The starting design was a 74-residue minibinder that lay with its β-sheet against a DUF4258 domain-containing protein from Gemmatimonadota. All structures and outcomes here were computed, each effect coming from a comparison of predicted interfaces rather than from measurement.

Target: MGFSEAKRVVVAALRKGNFEHEARETLAEKNLLAVGDVDASEVAGLVLKTRSEDYGESPHHWDQSVVVHTFTPTVREERWYIKVYFVETDGEDRKAMFISVHRAGD

Starting binder: MIIKRYSKMTEEEFYKVAEELKEIVRERDSDARVFTAWRPHPDGSERLYLFVVKSGNGNARPLFAFEFDVVKER

The two are predicted to dock like this:
Amino acid sequence: MGFSEAKRVVVAALRKGNFEHEARETLAEKNLLAVGDVDASEVAGLVLKTRSEDYGESPHHWDQSVVVHTFTPTVREERWYIKVYFVETDGEDRKAMFISVHRAGD
Amino acid sequence: MIIKRYSKMTEEEFYKVAEELKEIVRERDSDARVFTAWRPHPDGSERLYLFVVKSGNGNARPLFAFEFDVVKER
């Protein structure tokens, strides 16, 4: 799954409310979406504004076959950090699992 | 297949169970892994769950899940 497809799937998941949050014993990553400081519409807008040079992929630490998609757009001079992976469901839509949603100074 | 459990435990207890399950799963299927997630429940409680996934095509492919009610420690 490449940048364009990952962007499309994340935005669709956010717009449909088809997302959840990764739980970690140590809180190394901030998730402003999970705590309600930003809403799904705001996050979808940030993902849509991400350029291809601000997108990355990395293996998930719990399962290296799972791809973590990273979006790091700069919007109004603030750098954002968004990390997400997808969970397959019984339907057509994939659930988005958010690991990180925060600004660089957060 | 999802196995739903209604039990109260602390976050510390949940992560200990998660680590134990990871070892059991890994011994039975070297390609299976355990993921942990959370969501608020409509009844106002927080739900932590574990789900077992298989190696796949870049996405997590769940086989089954365990769901718990979590009691926060003071």
């Amino acid at each position: 799954m490449g940048f364009s497809e990952a962007k499309r799937v994340v935005v669709a998941a956010l717009r449909k409310g088809n997302f959840e949050h990764e739980a970690r014993e140590t809180l190394a990553e901030k998730n402003l979406l999970a705590v309600g400081d930003v809403d799904a519409s705001e996050v979808a807008g940030l993902v849509l504004k991400t350029r291809s040079e601000d997108y990355g992929e990395s293996p998930h630490h719990w399962d290296q076959s799972v791809v973590v998609h990273t979006f790091t757009p700069t919007v109004r001079e603030e750098r954002w950090y968004i990390k997400v992976y997808f969970v397959e469901t019984d339907g057509e839509d994939r659930k988005a699992m958010f690991i990180s949603v925060h600004r660089a100074g957060d | 297949m999802i196995i739903k459990r209604y039990s109260k435990m602390t976050e510390e207890e949940f992560y200990k169970v998660a680590e134990e399950l990871k070892e059991i799963v890994r011994e039975r299927d070297s390609d299976a892994r355990v993921f942990t997630a959370w969501r608020p429940h409509p009844d106002g409680s927080e739900r932590l769950y574990l789900f077992v996934v298989k190696s796949g095509n870049g996405n997590a492919r769940p086989l089954f899940a365990f769901e718990f009610d979590v009691v926060k420690e003071r």

The binder paired backbones with the target in two places. T36 and W38, in its second strand, hydrogen-bonded to target A23 and H21, while A60, in its fourth, bonded to target F86 and E88. Binder F35 rested among target H60, W62, D63, V66 and Y85, and Y15 reached from the first helix to the target loop at R24 and E25.

## Design 1: M9V and E11R

Replacing M9 with valine and E11 with arginine improved predicted binding. Neither the loop position 9 nor the helix position 11 touched the target steadily, before or after, and binder Y49 lost its hydrogen bond and packing with target E20. The contacts therefore did not explain the gain. Both replacements were carried forward in the new incumbent.

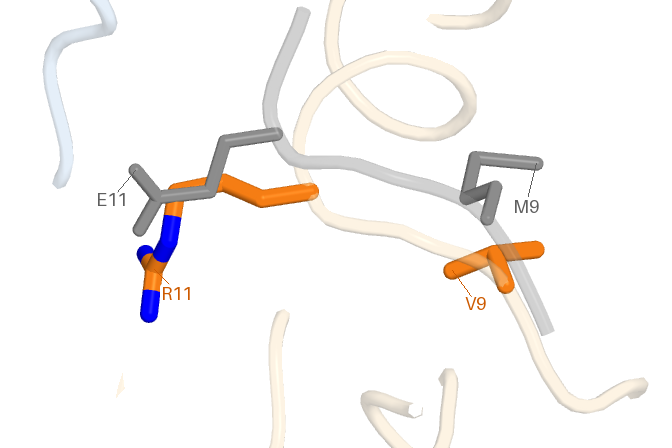
M9V and E11R, with old side chains gray and new ones orange; target residues, blue in the close-ups, are too distant to appear here. Throughout, dashed lines are the polar contacts of just the one model drawn; the text follows the consensus of the predictions, so the two can differ.

## Design 2: R39M and F51N

In the R39M/F51N variant, the modelled interaction was greatly weakened. Methionine still lay against target E20 but could not keep the arginine's salt bridge. In the third strand, asparagine lost the phenylalanine's glancing contacts with target E20 and M97. Either the missing charge or the missing ring could have been responsible, and a new contact between binder W38 and target L27 did not compensate.

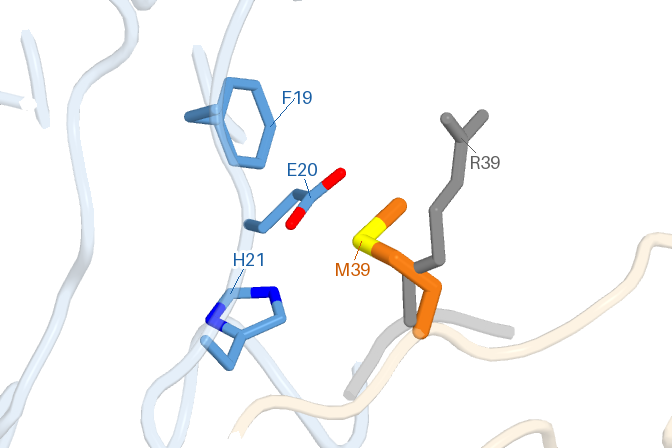
R39M beside target F19, E20 and H21.

## Design 3: F35I

The F35I form was predicted to perform far worse than the incumbent, and could not be placed reliably on the target. The phenylalanine had spanned target H60, W62, D63, V66 and Y85. A shorter, β-branched side chain probably could not cover this largely aromatic patch as a flat ring did.

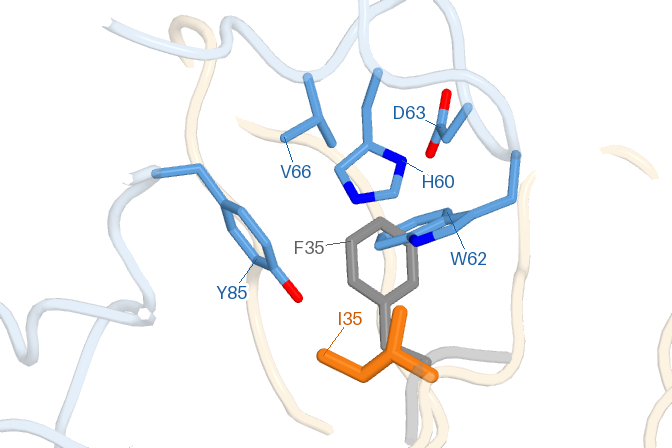
F35I with target H60, W62, D63, V66 and Y85.

## Design 4: L48S

Predicted binding of the L48S variant was severely impaired, and its position on the target became uncertain. L48, in the third strand, had only grazed target A23, too little to explain such a loss. I suspect it supported the binder's own fold, a job poorly suited to a small polar serine.

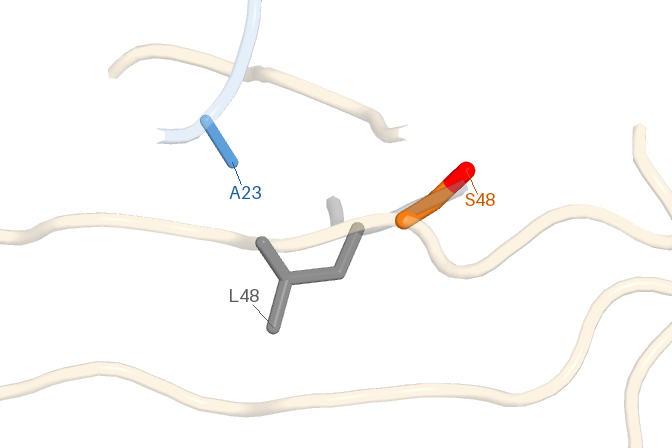
L48S near target A23.

## Design 5: Y49H and G58F

With Y49H and G58F, computed binding worsened sharply and no dependable arrangement emerged. Y49 had only brushed target E20, whereas G58, in the loop before the fourth strand, had shared a backbone hydrogen bond with target V67. A ring may have crowded that close approach, although the histidine could also have contributed.

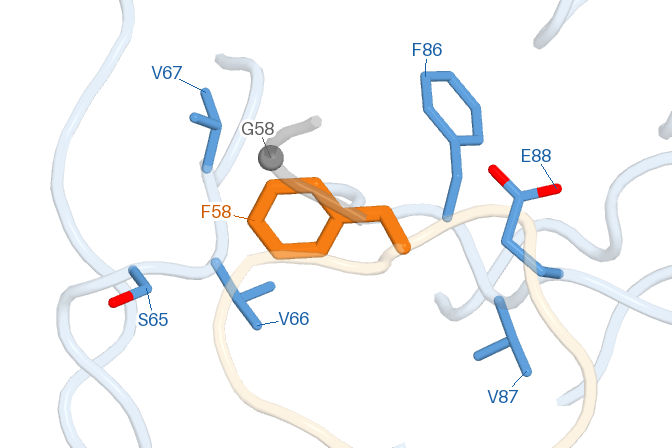
G58F laid onto the earlier design's pose, among target S65 to V67 and F86 to E88.

## Design 6: V34I and S55T

V34I with S55T greatly weakened predicted binding, leaving the complex poorly defined. V34, in the second strand, had lightly touched target W62, and S55, in the third, had rested against target S65. Each replacement added just one carbon, so space may have been tight at one site or both.

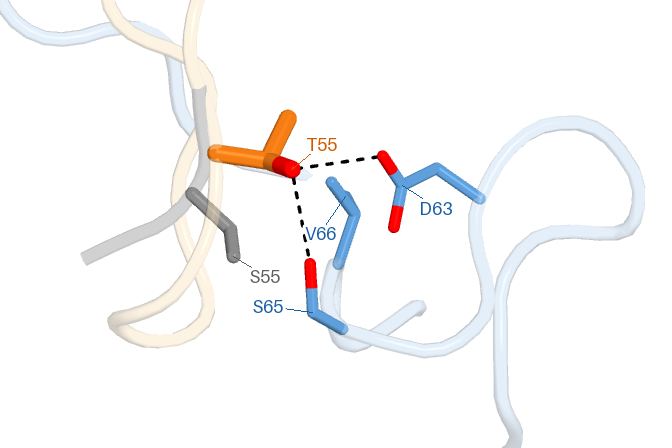
S55T beside target D63, S65 and V66.

## Design 7: P62A

In the P62A variant, the predicted interaction was strengthened. Proline had leaned on target V87; alanine instead made a backbone hydrogen bond with target E88. Proline has no amide hydrogen and fits poorly within a β-strand, so removing it plausibly let the fourth strand pair further along the target. Elsewhere, binder R39 gained a hydrogen bond to the backbone of target G17, and Y49 settled back against target E20. This design became the incumbent.

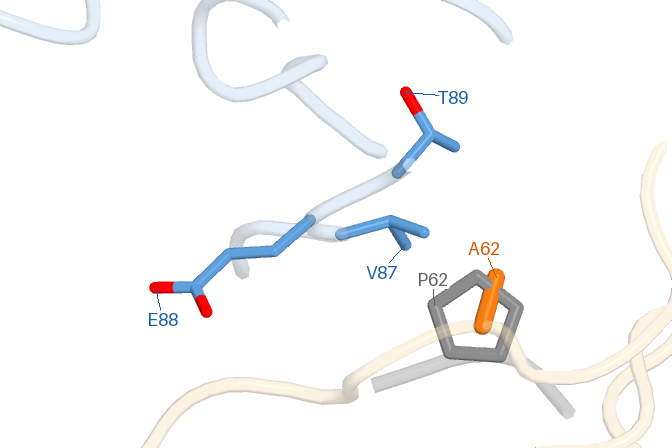
P62A alongside target V87, E88 and T89.

## Design 8: F35I

Tried again with A62 in place, F35I was predicted to perform worse than the incumbent. Isoleucine kept target Y85 but lost H60, W62 and D63, and binder R33 also parted from target D63. New contacts from binder F51 to target K95 and binder S55 to target S65 did not make up the difference. The loss was milder than before, but again suggested that this patch needed the ring's reach.

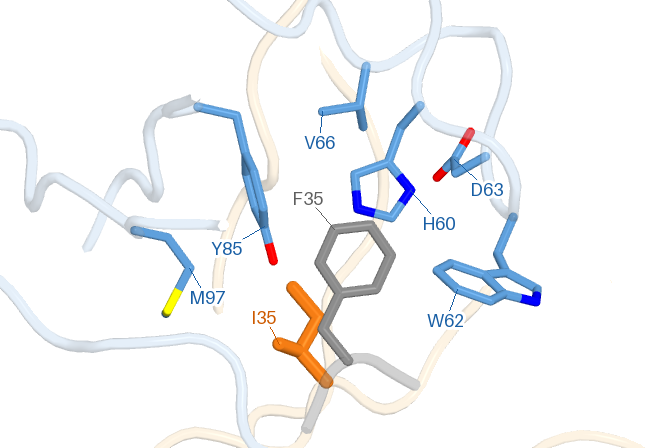
F35I with target H60, W62, D63, V66, Y85 and M97.

## Design 9: Y15H and R39Y

The Y15H/R39Y variant was badly impaired in predicted binding, with no trustworthy placement. Y15 had lain against target R24 and E25 and hydrogen-bonded to the R24 backbone. R39, though close to the like charge of target K95, had by now bonded to the backbones of target G17 and F19 while resting on E20. A smaller ring at 15 and a less flexible, uncharged side chain at 39 could each have disturbed these contacts.

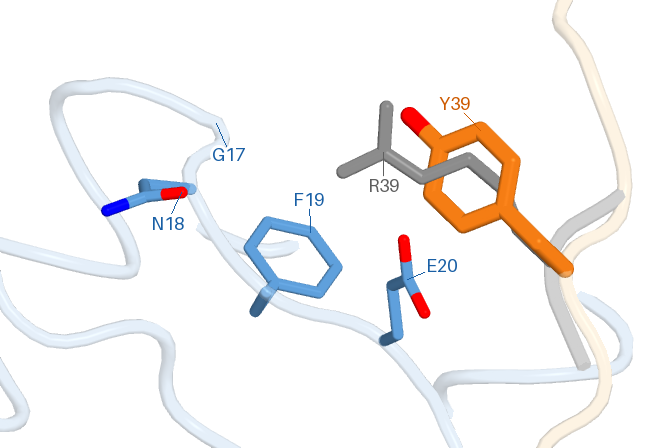
R39Y next to target G17, N18, F19 and E20.

## Design 10: Y15R

For Y15R alone, modelled binding worsened greatly, and the binder no longer docked convincingly. Arginine can donate hydrogen bonds, but it probably made a poor substitute for the ring lying against target R24 and E25. It would also have brought positive charge near that target arginine.

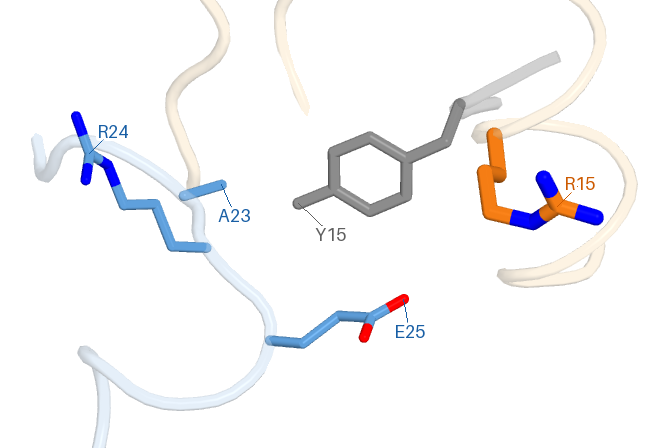
Y15R near target A23, R24 and E25.

## Design 11: F51Y and G56E

F51Y with G56E improved predicted binding. The phenylalanine had only skimmed target E20, K95 and M97, whereas tyrosine lay against E20 and hydrogen-bonded to it, a natural pairing of hydroxyl and carboxylate. Position 56, previously without steady contact, now put a negative charge near target E88, which would ordinarily be unfavorable. Binder Y15 also gained a bond to the target E25 backbone. The tyrosine seemed the likelier source of the gain, but was never tested alone. Both replacements passed into the incumbent.

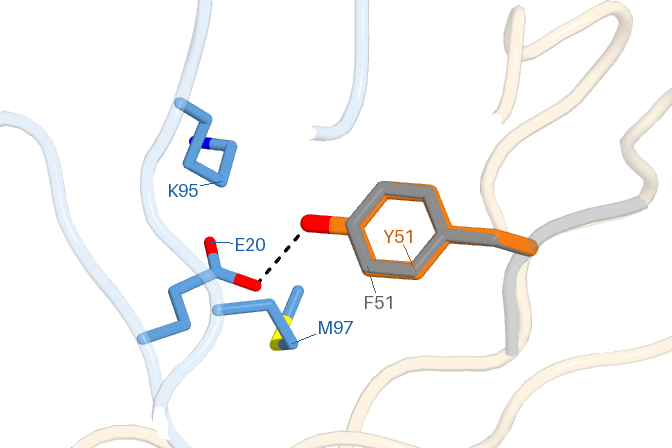
F51Y with target E20, K95 and M97.

## Design 12: G58I and R61F

In the G58I/R61F variant, the computed interaction was much weakened and the docking became unreliable. R61, in the fourth strand, had made only marginal contact with target E88, while G58 had held its backbone bond to target V67. Bulk at 58 was again a suspect, though losing a positive charge near target E88 might also have mattered.

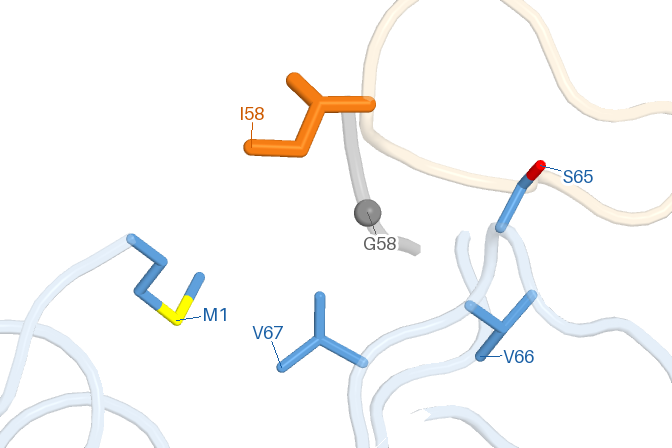
G58I laid onto the earlier design's pose, near target M1, S65, V66 and V67.

## Design 13: Y49G

The Y49G form was predicted to perform worse than the incumbent. Glycine gave up the tyrosine's packing against target E20. Hydrogen bonds from binder Y15 to the target E25 backbone and from binder R39 to the target F19 backbone also disappeared. Glycine tends to loosen β-strands, which may explain why the effect spread.

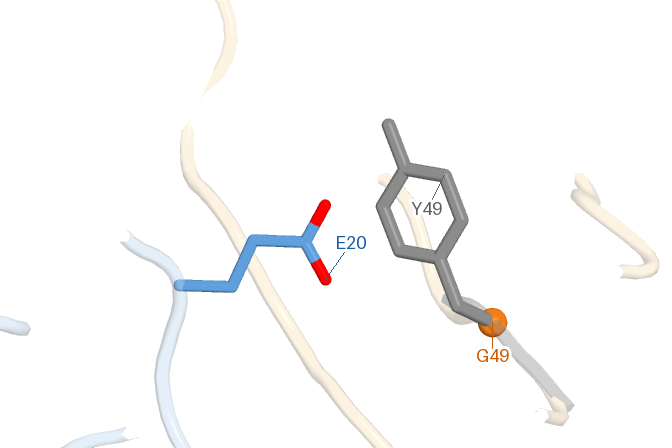
Y49G beside target E20.

## Design 14: Y15F and W38A

Predicted binding of the Y15F/W38A variant was essentially unchanged. Phenylalanine lost the tyrosine's hydrogen bonds but lay against target A23, R24 and E25. Binder R11, introduced in the first design, now bonded to the backbones of target R24 and E25 and rested on E25, perhaps standing in for the hydroxyl. Alanine at 38 lost the tryptophan's packing on target H21, A23 and A34, yet kept the backbone bond to H21. At least in this combination, the hydroxyl and the indole appeared dispensable. The incumbent retained Y15 and W38.

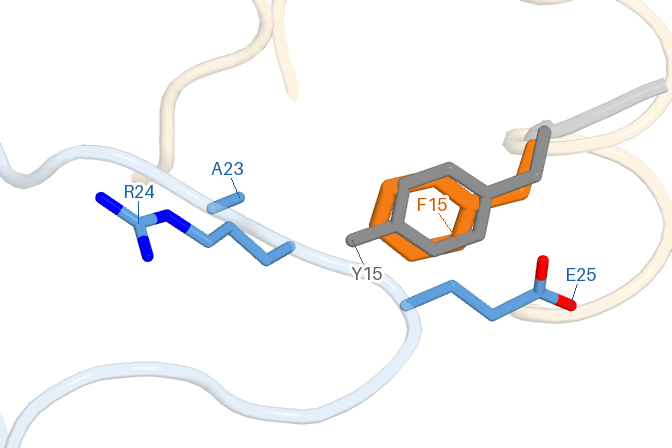
Y15F against target A23, R24 and E25.

## Design 15: F35L and A37D

With F35L and A37D, predicted binding fell steeply and no credible complex formed. Leucine removed the ring from the patch around target W62 and Y85. Aspartate put a charge where the alanine, also in the second strand, had touched hydrophobic target M97, in a region that included acidic target E20 and E22. Either could have been costly.

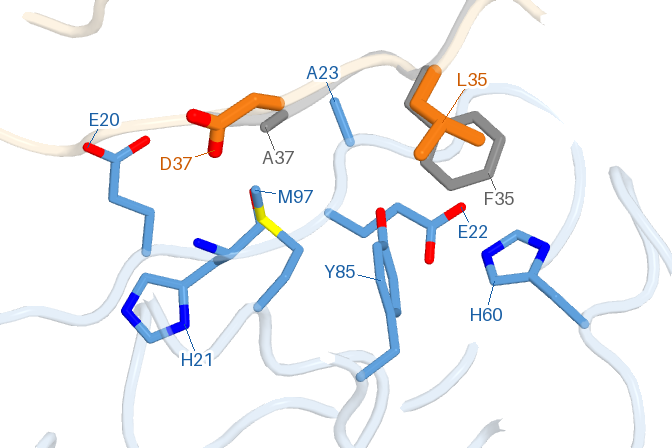
A37D and F35L with target E20 to A23, H60, Y85 and M97.

## Design 16: A37L and G58W

A37L with G58W greatly weakened modelled binding, and the binder's placement was again uncertain. Both put larger side chains at close approaches, A37 against target M97 and G58 at the backbone of target V67. Crowding was a reasonable explanation, but it could not be assigned to either site.

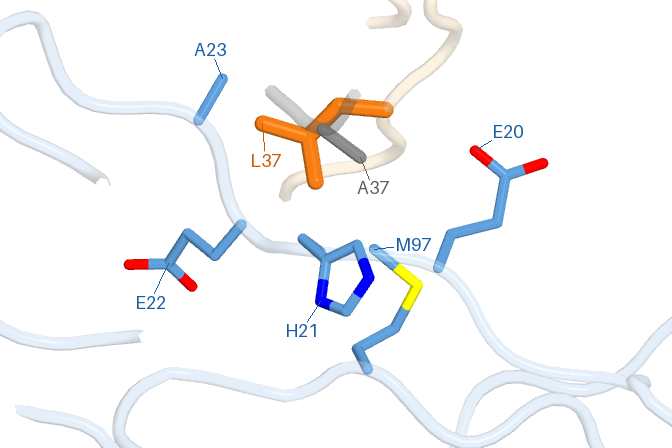
A37L near target E20 to A23 and M97.

## The resulting binder

The best overall was design 11, carrying M9V, E11R, F51Y, G56E and P62A. Its interface was modelled with confidence, and its predicted binding was far better than that of the start.

Final binder: MIIKRYSKVTREEFYKVAEELKEIVRERDSDARVFTAWRPHPDGSERLYLYVVKSENGNARALFAFEFDVVKER

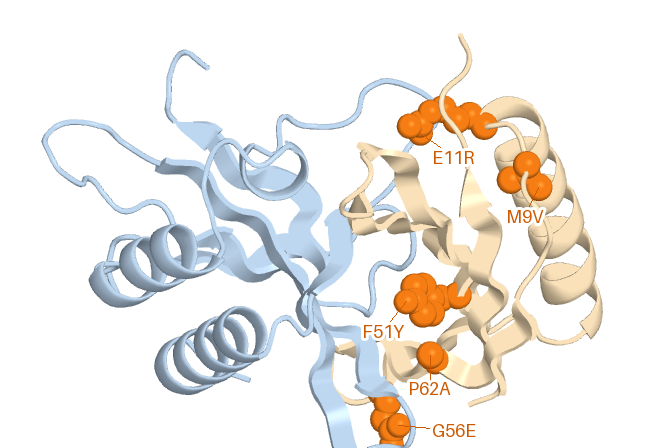
The final complex, with the target pale blue, the binder pale orange and side chains that differ from the start as orange spheres.

## What the target wants

The predictions favored a binder that paired backbones on two fronts: T36 and W38 with target A23 and H21, and G58, A60 and A62 with target V67, F86 and E88. Alanine served better than proline at binder position 62.

Among binder side chains, they favored phenylalanine at 35 for the patch around target H60, W62 and Y85, and tyrosine at 15 for the target R24 loop. Phenylalanine at 15 and alanine at 38 were tolerated together. Around target E20, the preferred binder residues were Y49, R39 and Y51, although the last two were only changed alongside other replacements. Binder L48 mattered despite its slight contact.

The clearest things to avoid in the binder were isoleucine at 35, arginine at 15, serine at 48 and glycine at 49. Paired replacements also argued, less directly, against bulk at 58, bulk or negative charge at 37, and enlarging 34 and 55 together.